Scientist: The target is a Flavobacterium DNA mimic protein with a DMP19 C-terminal domain: MNIDLLKLKEKLKILSDDDFDFEVADYLLTVKFDGKPLSQIQRQVVSTNILDNEVFNGGFDQFYLNNEDEYIDDAIDGLREFGATKFLELAIKSKEIYLRDKELYTSDRNPYFDPLDDKFYELDHYGELRINYVKAHLDEIIE

The starting design is a 70-residue minibinder: SRREERRREEIERFRRLILRLLEKLKERTGGSDDVEELIELYNRSDDDGDFDRLGDIYRAVERFLEELRR

Co-folded model of the target and the binder:
């Protein structure tokens, strides 16, 4: 383990939960940005973060417009591993809508995502579950 | 509302993350014209408080990542 990773792990130990979650996401996106392959557990964590970023910003329609199916399967796997059952159901339903409608010719935002967006915004977010999962697997994720 | 406040906080978090990625992209590419254009779009969006473009900026970063892997 190089010294930069050791410094990151020490930093993570003293952060608030929100800052912990942010710095883990920043690390994993940086690894991905550098073109390095991510492990399954790393993909699960980063893909749920990408899901959150897109859905909070522009809903599931934006998530699929920008990413197609690249991250949804790893996000579903991550939500399952975290125990985020209500968000897991939303993610699975969103993939069904994406697959059903991706072959249709439409120029507009897909309104079938709107109820899923509303529920995503209404629920208590699963972020604590992701944070606890990362803490339990820190050496596998920060590598 | 509580829903609105939570969403605003998450969008702010996304904005901070994009800035970190843009800084890394600039550092590693030496500030190519394409990267400078993304930074300008981000700065304009940030100055105006117009967060509708965050997803576009993030997707452009992802596209750049794909190009760097070639």

Where do they meet?

Colleague: The binder's first and third helices cover a mostly helical, acidic surface that includes the target's F22, D26, F33, F56, N57 and Y121. All structures and changes in binding here are computed, with no measurement to confirm them. Each trial mutates the template, meaning the best binder so far.

Scientist: The binder's E10 rests against the target's F56. What does E10→W do?

Colleague: The prediction is about level. Tryptophan also reaches the target's D52 and H125, but the binder's R7 and R13 lose hydrogen bonds, perhaps cancelling the gain. E10 stays.

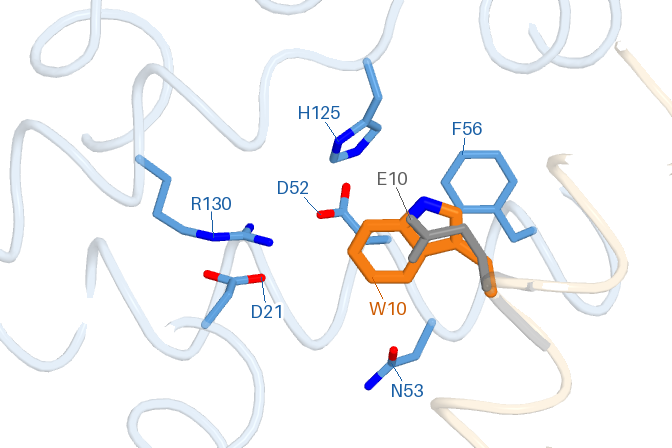
E10→W near the target's D52, F56 and H125, with the old side chain gray, the new one orange and target residues blue. Dashes in these pictures mark polar contacts in a single prediction; the text goes by what most predictions agree on, which may be fewer bonds.

Scientist: Next come K24→L, D52→L, E66→D and R69→A. On the target, K24 bonds to D26 and T30, the binder's D52 grazes N57, E66 sits near the like-charged E70, and R69 meets G35.

Colleague: The calculation sees little difference, so the template stands. D66 forms a salt bridge with the target's K32, while the other new residues make little contact, possibly an even trade.

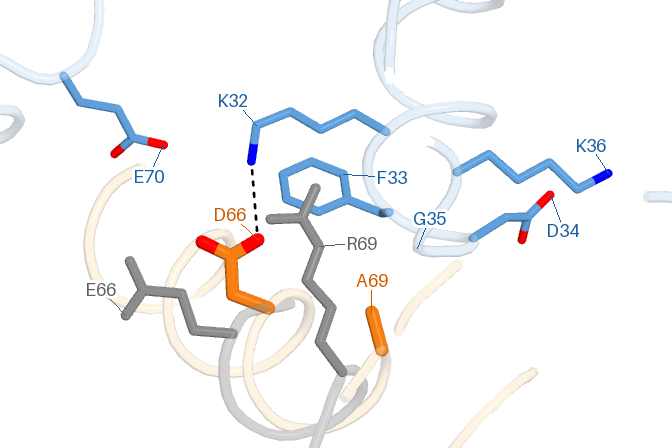
R69→A and E66→D beside the target's K32, F33, G35 and E70.

Scientist: And E62→Y? That glutamate pairs with the target's K32 and hydrogen-bonds to Y71.

Colleague: Again no real change is predicted. Tyrosine lies along the target's K32 and bonds to the L29 backbone, which may replace what is lost. It is not kept.

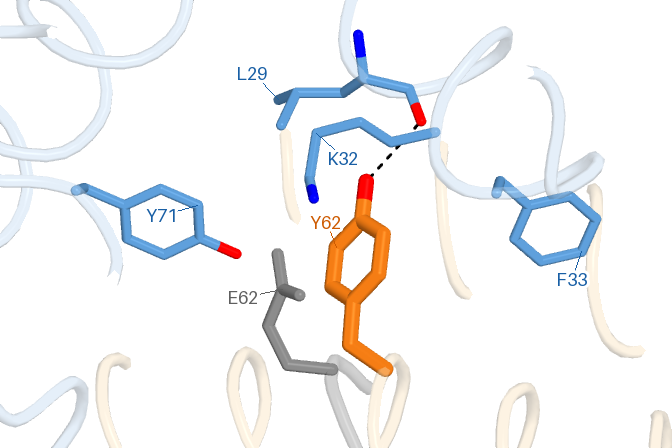
E62→Y among the target's L29, K32, F33 and Y71.

Scientist: What about E10→Y, R16→Y, L17→K and L54→F? On the target, E10 touches F56, R16 touches F22, L17 covers F22, A25 and D26, and L54 brushes N57.

Colleague: They come out far behind in the prediction, with no reliable placement of the binder. Putting lysine's charge against the target's F22 could be costly, but no mutation is isolated.

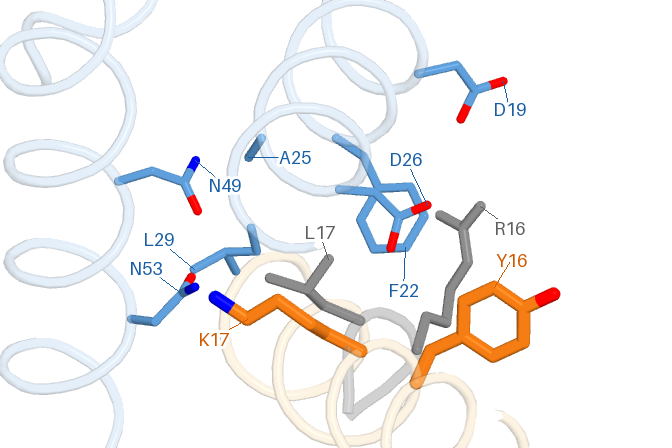
L17→K and R16→Y with the target's F22, A25 and D26.

Scientist: The binder's I11 leans on the target's F56 and N57. How does I11→Y fare?

Colleague: It is disfavored by the calculation. Tyrosine leaves F56 and only skims N57, suggesting that its ring fits poorly here.

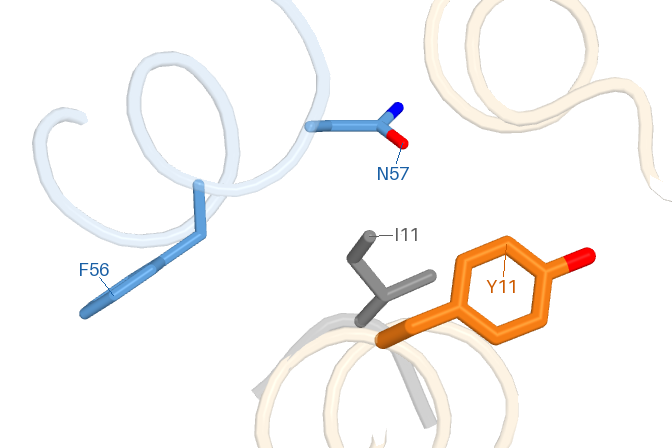
I11→Y beside the target's F56 and N57.

Scientist: And I11→N, against those same target residues?

Colleague: That comes out ahead in the prediction and becomes the template. Asparagine hydrogen-bonds to the target's N57 and to the F56 backbone. Its short amide probably satisfies polar groups that isoleucine can only cover.

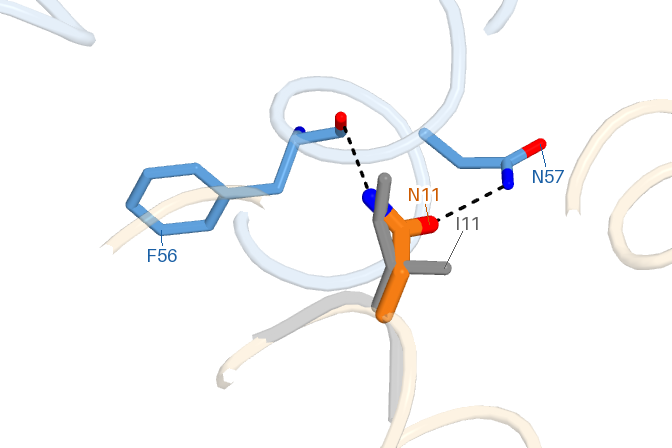
I11→N beside the target's F56 and N57.

Scientist: K24 has a salt bridge to the target's D26 and a hydrogen bond to T30. What happens with K24→Q?

Colleague: The calculation rates it about equal, and K24 stays. Glutamine keeps the T30 bond without the salt bridge, so that charge seems dispensable.

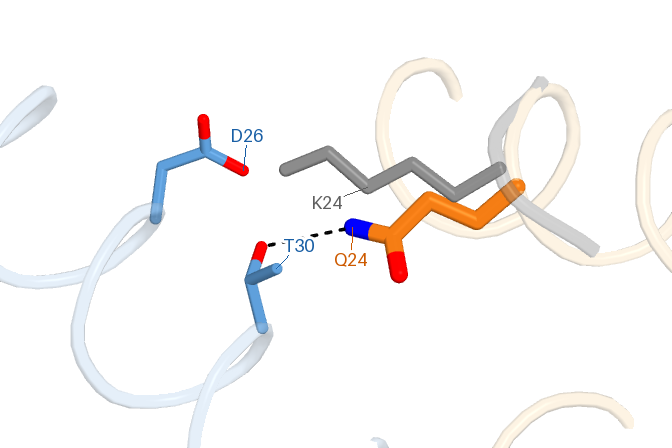
K24→Q near the target's D26 and T30.

Scientist: Now R7→A, R20→M, R59→H and L65→E. On the target, R7 bonds to Y121 and the backbone of F56 and N57, R20 pairs with E23 and D26, R59 bonds to the N66 backbone, and L65 touches F33.

Colleague: This set is disfavored by the calculation. H59 and E65 keep the old partners, but A7 hardly reaches the target and M20 cannot form salt bridges. Either loss could be responsible.

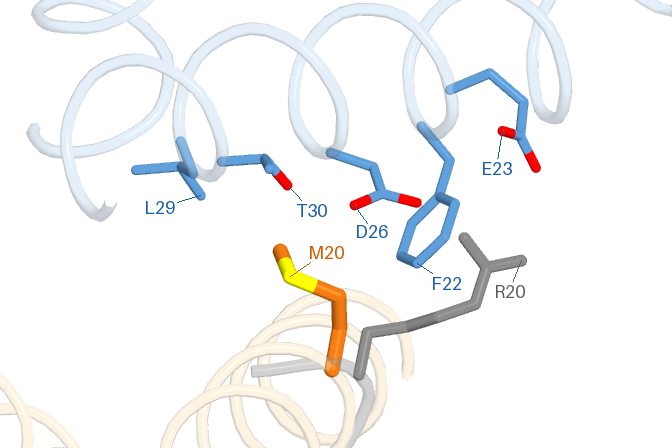
R20→M near the target's F22, E23 and D26.

Scientist: What of R20→L, L21→F, R28→F and E62→D? R20 holds the target's E23 and D26, L21 contacts L29 and F33, R28 pairs with D34, and E62 bonds to K32 and Y71.

Colleague: They fall behind in the prediction. F21 adds contact with the target's T30 and D62 retains K32, but the salt bridges from positions 20 and 28 vanish, which may outweigh the added packing.

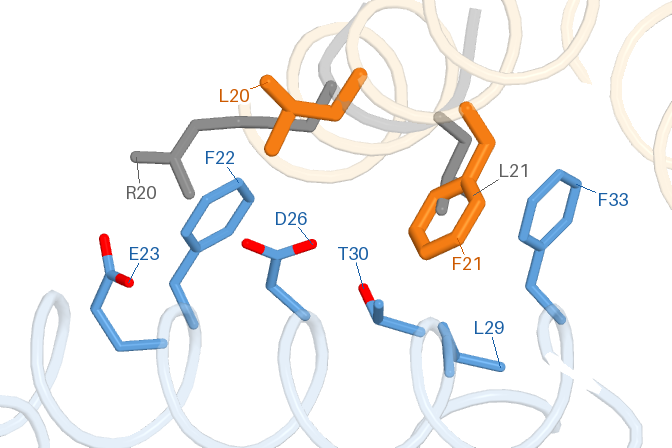
L21→F and R20→L with the target's F22, D26, L29 and F33.

Scientist: R6 touches the target's F56 and H125, hydrogen-bonding to the latter. Does R6→K matter?

Colleague: Hardly, by the calculation. Lysine preserves both contacts without the hydrogen bond, which therefore seems to add little. R6 remains.

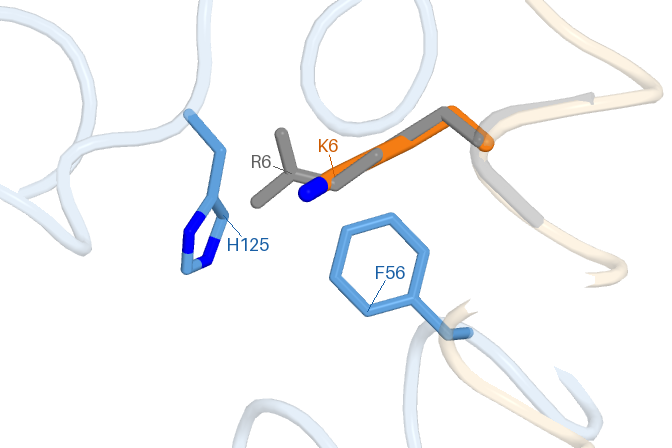
R6→K beside the target's F56 and H125.

Scientist: Y58 only lightly touches the target's L29, F33, I50 and E54. What about Y58→I?

Colleague: It comes out behind in the prediction. Isoleucine just grazes F33 and E54, and the binder's N11 and R13 each lose a hydrogen bond. The direct contacts explain little; the ring may help seat the helices.

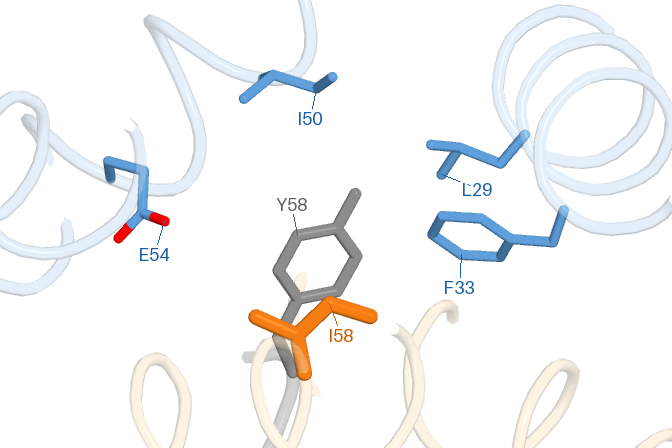
Y58→I among the target's L29, F33, I50 and E54.

Scientist: Next are R7→P, R16→N, R20→Y and L21→F. On the target, R7 grips F56, N57 and Y121, R16 meets F22, R20 pairs with E23 and D26, and L21 contacts L29 and F33.

Colleague: The calculation strongly disfavors them, and the binder sits differently. P7 and N16 make no lasting contact, while Y20 moves to the target's D18 and D19 and F21 to F22. Proline may distort the helix, though it is not tested alone.

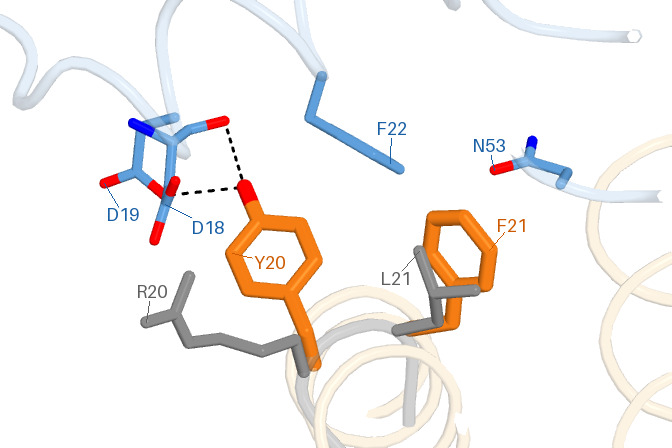
R20→Y and L21→F near the target's D18, D19 and F22, with the old binder laid onto the new pose.

Scientist: And R7→K alone, given arginine's bonds to the target's F56, N57 and Y121?

Colleague: It is roughly a tie in the prediction, so R7 stays. Lysine loses the hydrogen bonds but still lies against F56 and Y121. A long, positive side chain may be enough.

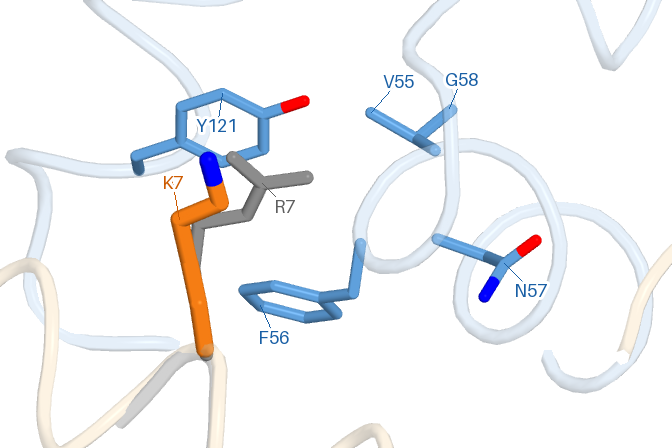
R7→K near the target's F56, N57 and Y121.

Scientist: How about N11→Q, R16→Y, R20→L and L54→Q? On the target, N11 bonds to F56 and N57, R16 touches F22, R20 pairs with E23 and D26, and L54 skims N57.

Colleague: They are heavily disfavored by the calculation, which finds no dependable binding arrangement. Losing two positive charges facing an acidic surface is one possible cause, and lengthening the amide at 11 is another.

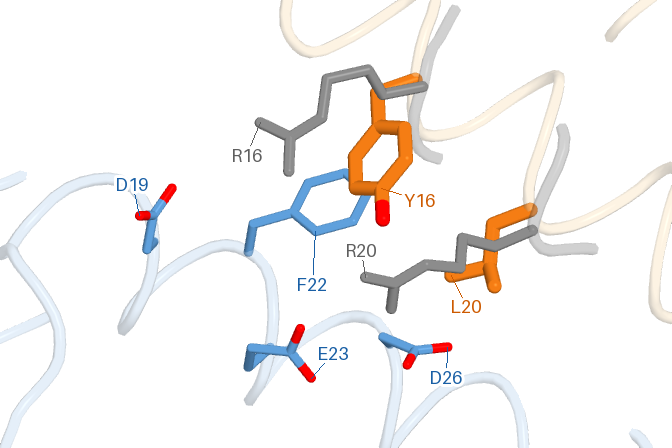
R20→L and R16→Y with the target's D19, F22, E23 and D26.

Scientist: Then R7→L, R20→H, F51→N and R59→W. R7 bonds around the target's F56 and R20 to E23 and D26, while F51's backbone bonds to N57 and R59 to the N66 backbone.

Colleague: This group comes out behind in the prediction. N51 and W59 keep those bonds, and L7 still meets the target's F56 and Y121. H20 touches only F22, so lost charge at 20, or at 7, is a plausible cause.

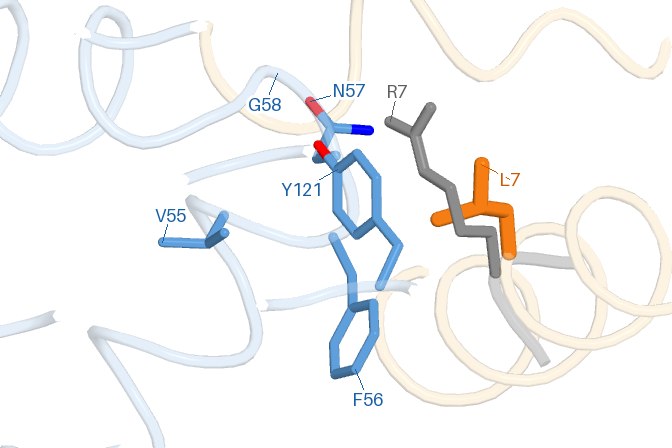
R7→L near the target's F56, N57 and Y121.

Scientist: What about R3→K, E9→F, R59→Y and R69→N? R3 contacts the target's D118 and Y121, E9 has no steady partner, R59 bonds to the N66 backbone, and R69 lies against D34 and G35.

Colleague: The calculation favors them, and all four enter the template. On the target, K3 keeps Y121, F9 reaches D18, Y59 rests on N66, and N69 hydrogen-bonds to the F33 backbone. The new contacts may help, as may removing E9's negative charge, but the credit cannot be divided.

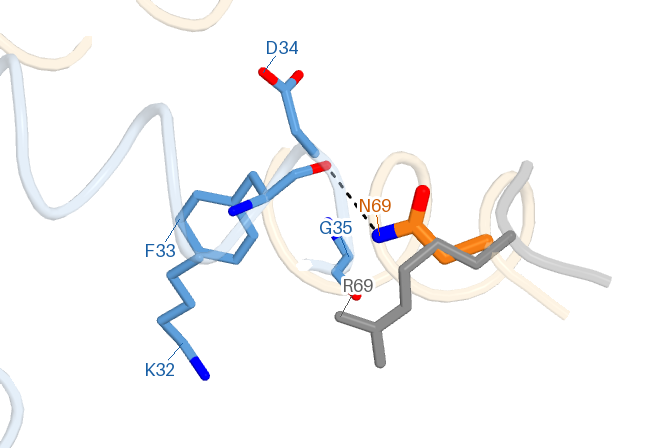
R69→N beside the target's F33, D34 and G35.

Scientist: Next, N11→D, R13→G, R28→M and R63→Q. On the target, N11 bonds to F56 and N57, R13 to D21 and N49, and R28 now to the F33 backbone, while R63 grazes E70.

Colleague: They land far behind in the prediction, without a trustworthy pose. Aspartate cannot donate asparagine's hydrogen bonds, and glycine removes a salt bridge and tends to loosen helices. Either might contribute.

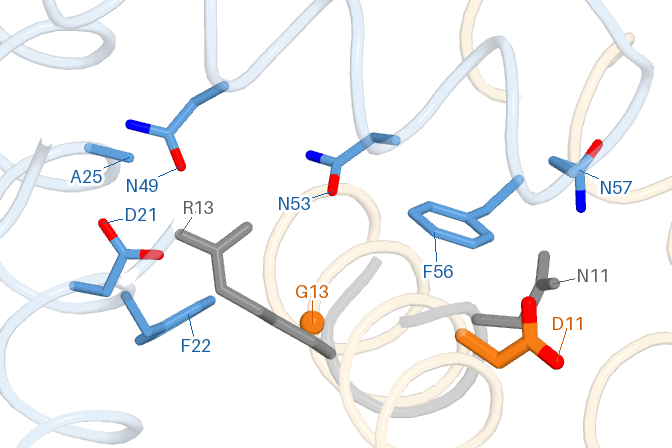
R13→G and N11→D with the target's D21, N49, F56 and N57.

Scientist: And R13→P, L17→F, E62→Q and E66→N? R13 holds the target's D21 and N49, and L17 spans F22 to L29. Both glutamates touch F33 near E70, and E62 bonds to Y71.

Colleague: These are strongly disfavored by the calculation. F17 adds the target's N53 and both amides keep F33, but P13 makes only faint contact, and the binder's first residues lose contacts too. Proline disrupting the helix and removing arginine's bonds is a likely, unisolated cause.

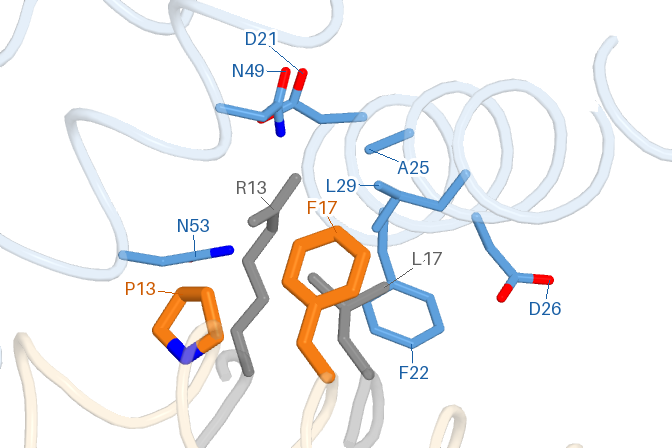
L17→F and R13→P among the target's D21, F22, L29 and N53.

Scientist: What of R2→T, R7→K, E10→W and L17→I? On the target, R2 pairs with D124, R7 grips F56, N57 and Y121, E10 touches F56 near D52, and L17 covers F22, A25, D26 and L29.

Colleague: The prediction is essentially unchanged, and the template stands. T2 loses contact and K7 keeps only Y121, but I17 retains most partners, W10 adds the target's H125, and the binder's R6 takes over D124. These shifts may balance.

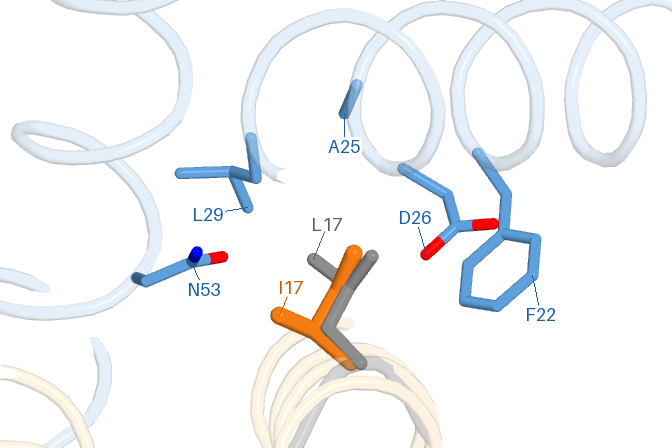
L17→I among the target's F22, A25, D26 and L29.

Scientist: Which design is best overall?

Colleague: The one carrying I11→N with R3→K, E9→F, R59→Y and R69→N. It comes out far ahead of the start in the prediction, with a confidently modelled interface.

Its sequence is: SRKEERRRFENERFRRLILRLLEKLKERTGGSDDVEELIELYNRSDDDGDFDRLGDIYYAVERFLEELNR

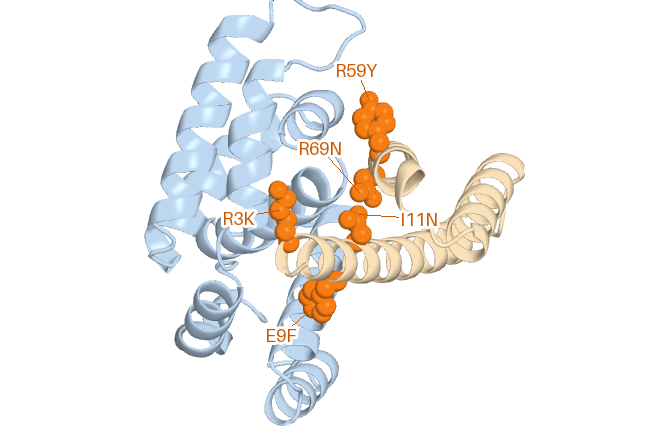
The final complex, with the target pale blue, the binder pale orange and side chains that differ from the start as orange spheres.

Scientist: So what does this target want from a binder?

Colleague: The predictions favor a first helix combining positive charge, nonpolar packing and well-placed hydrogen bonds. The clearest preference is asparagine at 11, bonding to the target's N57 and F56 backbone. Position 7 takes arginine or lysine against Y121, and 17 suits leucine or isoleucine over F22 and L29. Arginines at 13 and 20 face the target's D21, E23 and D26, with another at 16 over F22. Every set replacing one of these falls behind, though none is tested alone.

On the third helix, the calculation prefers tyrosine to isoleucine at 58, beside the target's F33. Y59 and N69, like K3 and F9, are supported only as a group, while positions 6, 10, 24 and 62 tolerate some change. The predictions argue against tyrosine at 11 and, less directly, against proline or glycine in the first helix and stripping the arginines from its middle.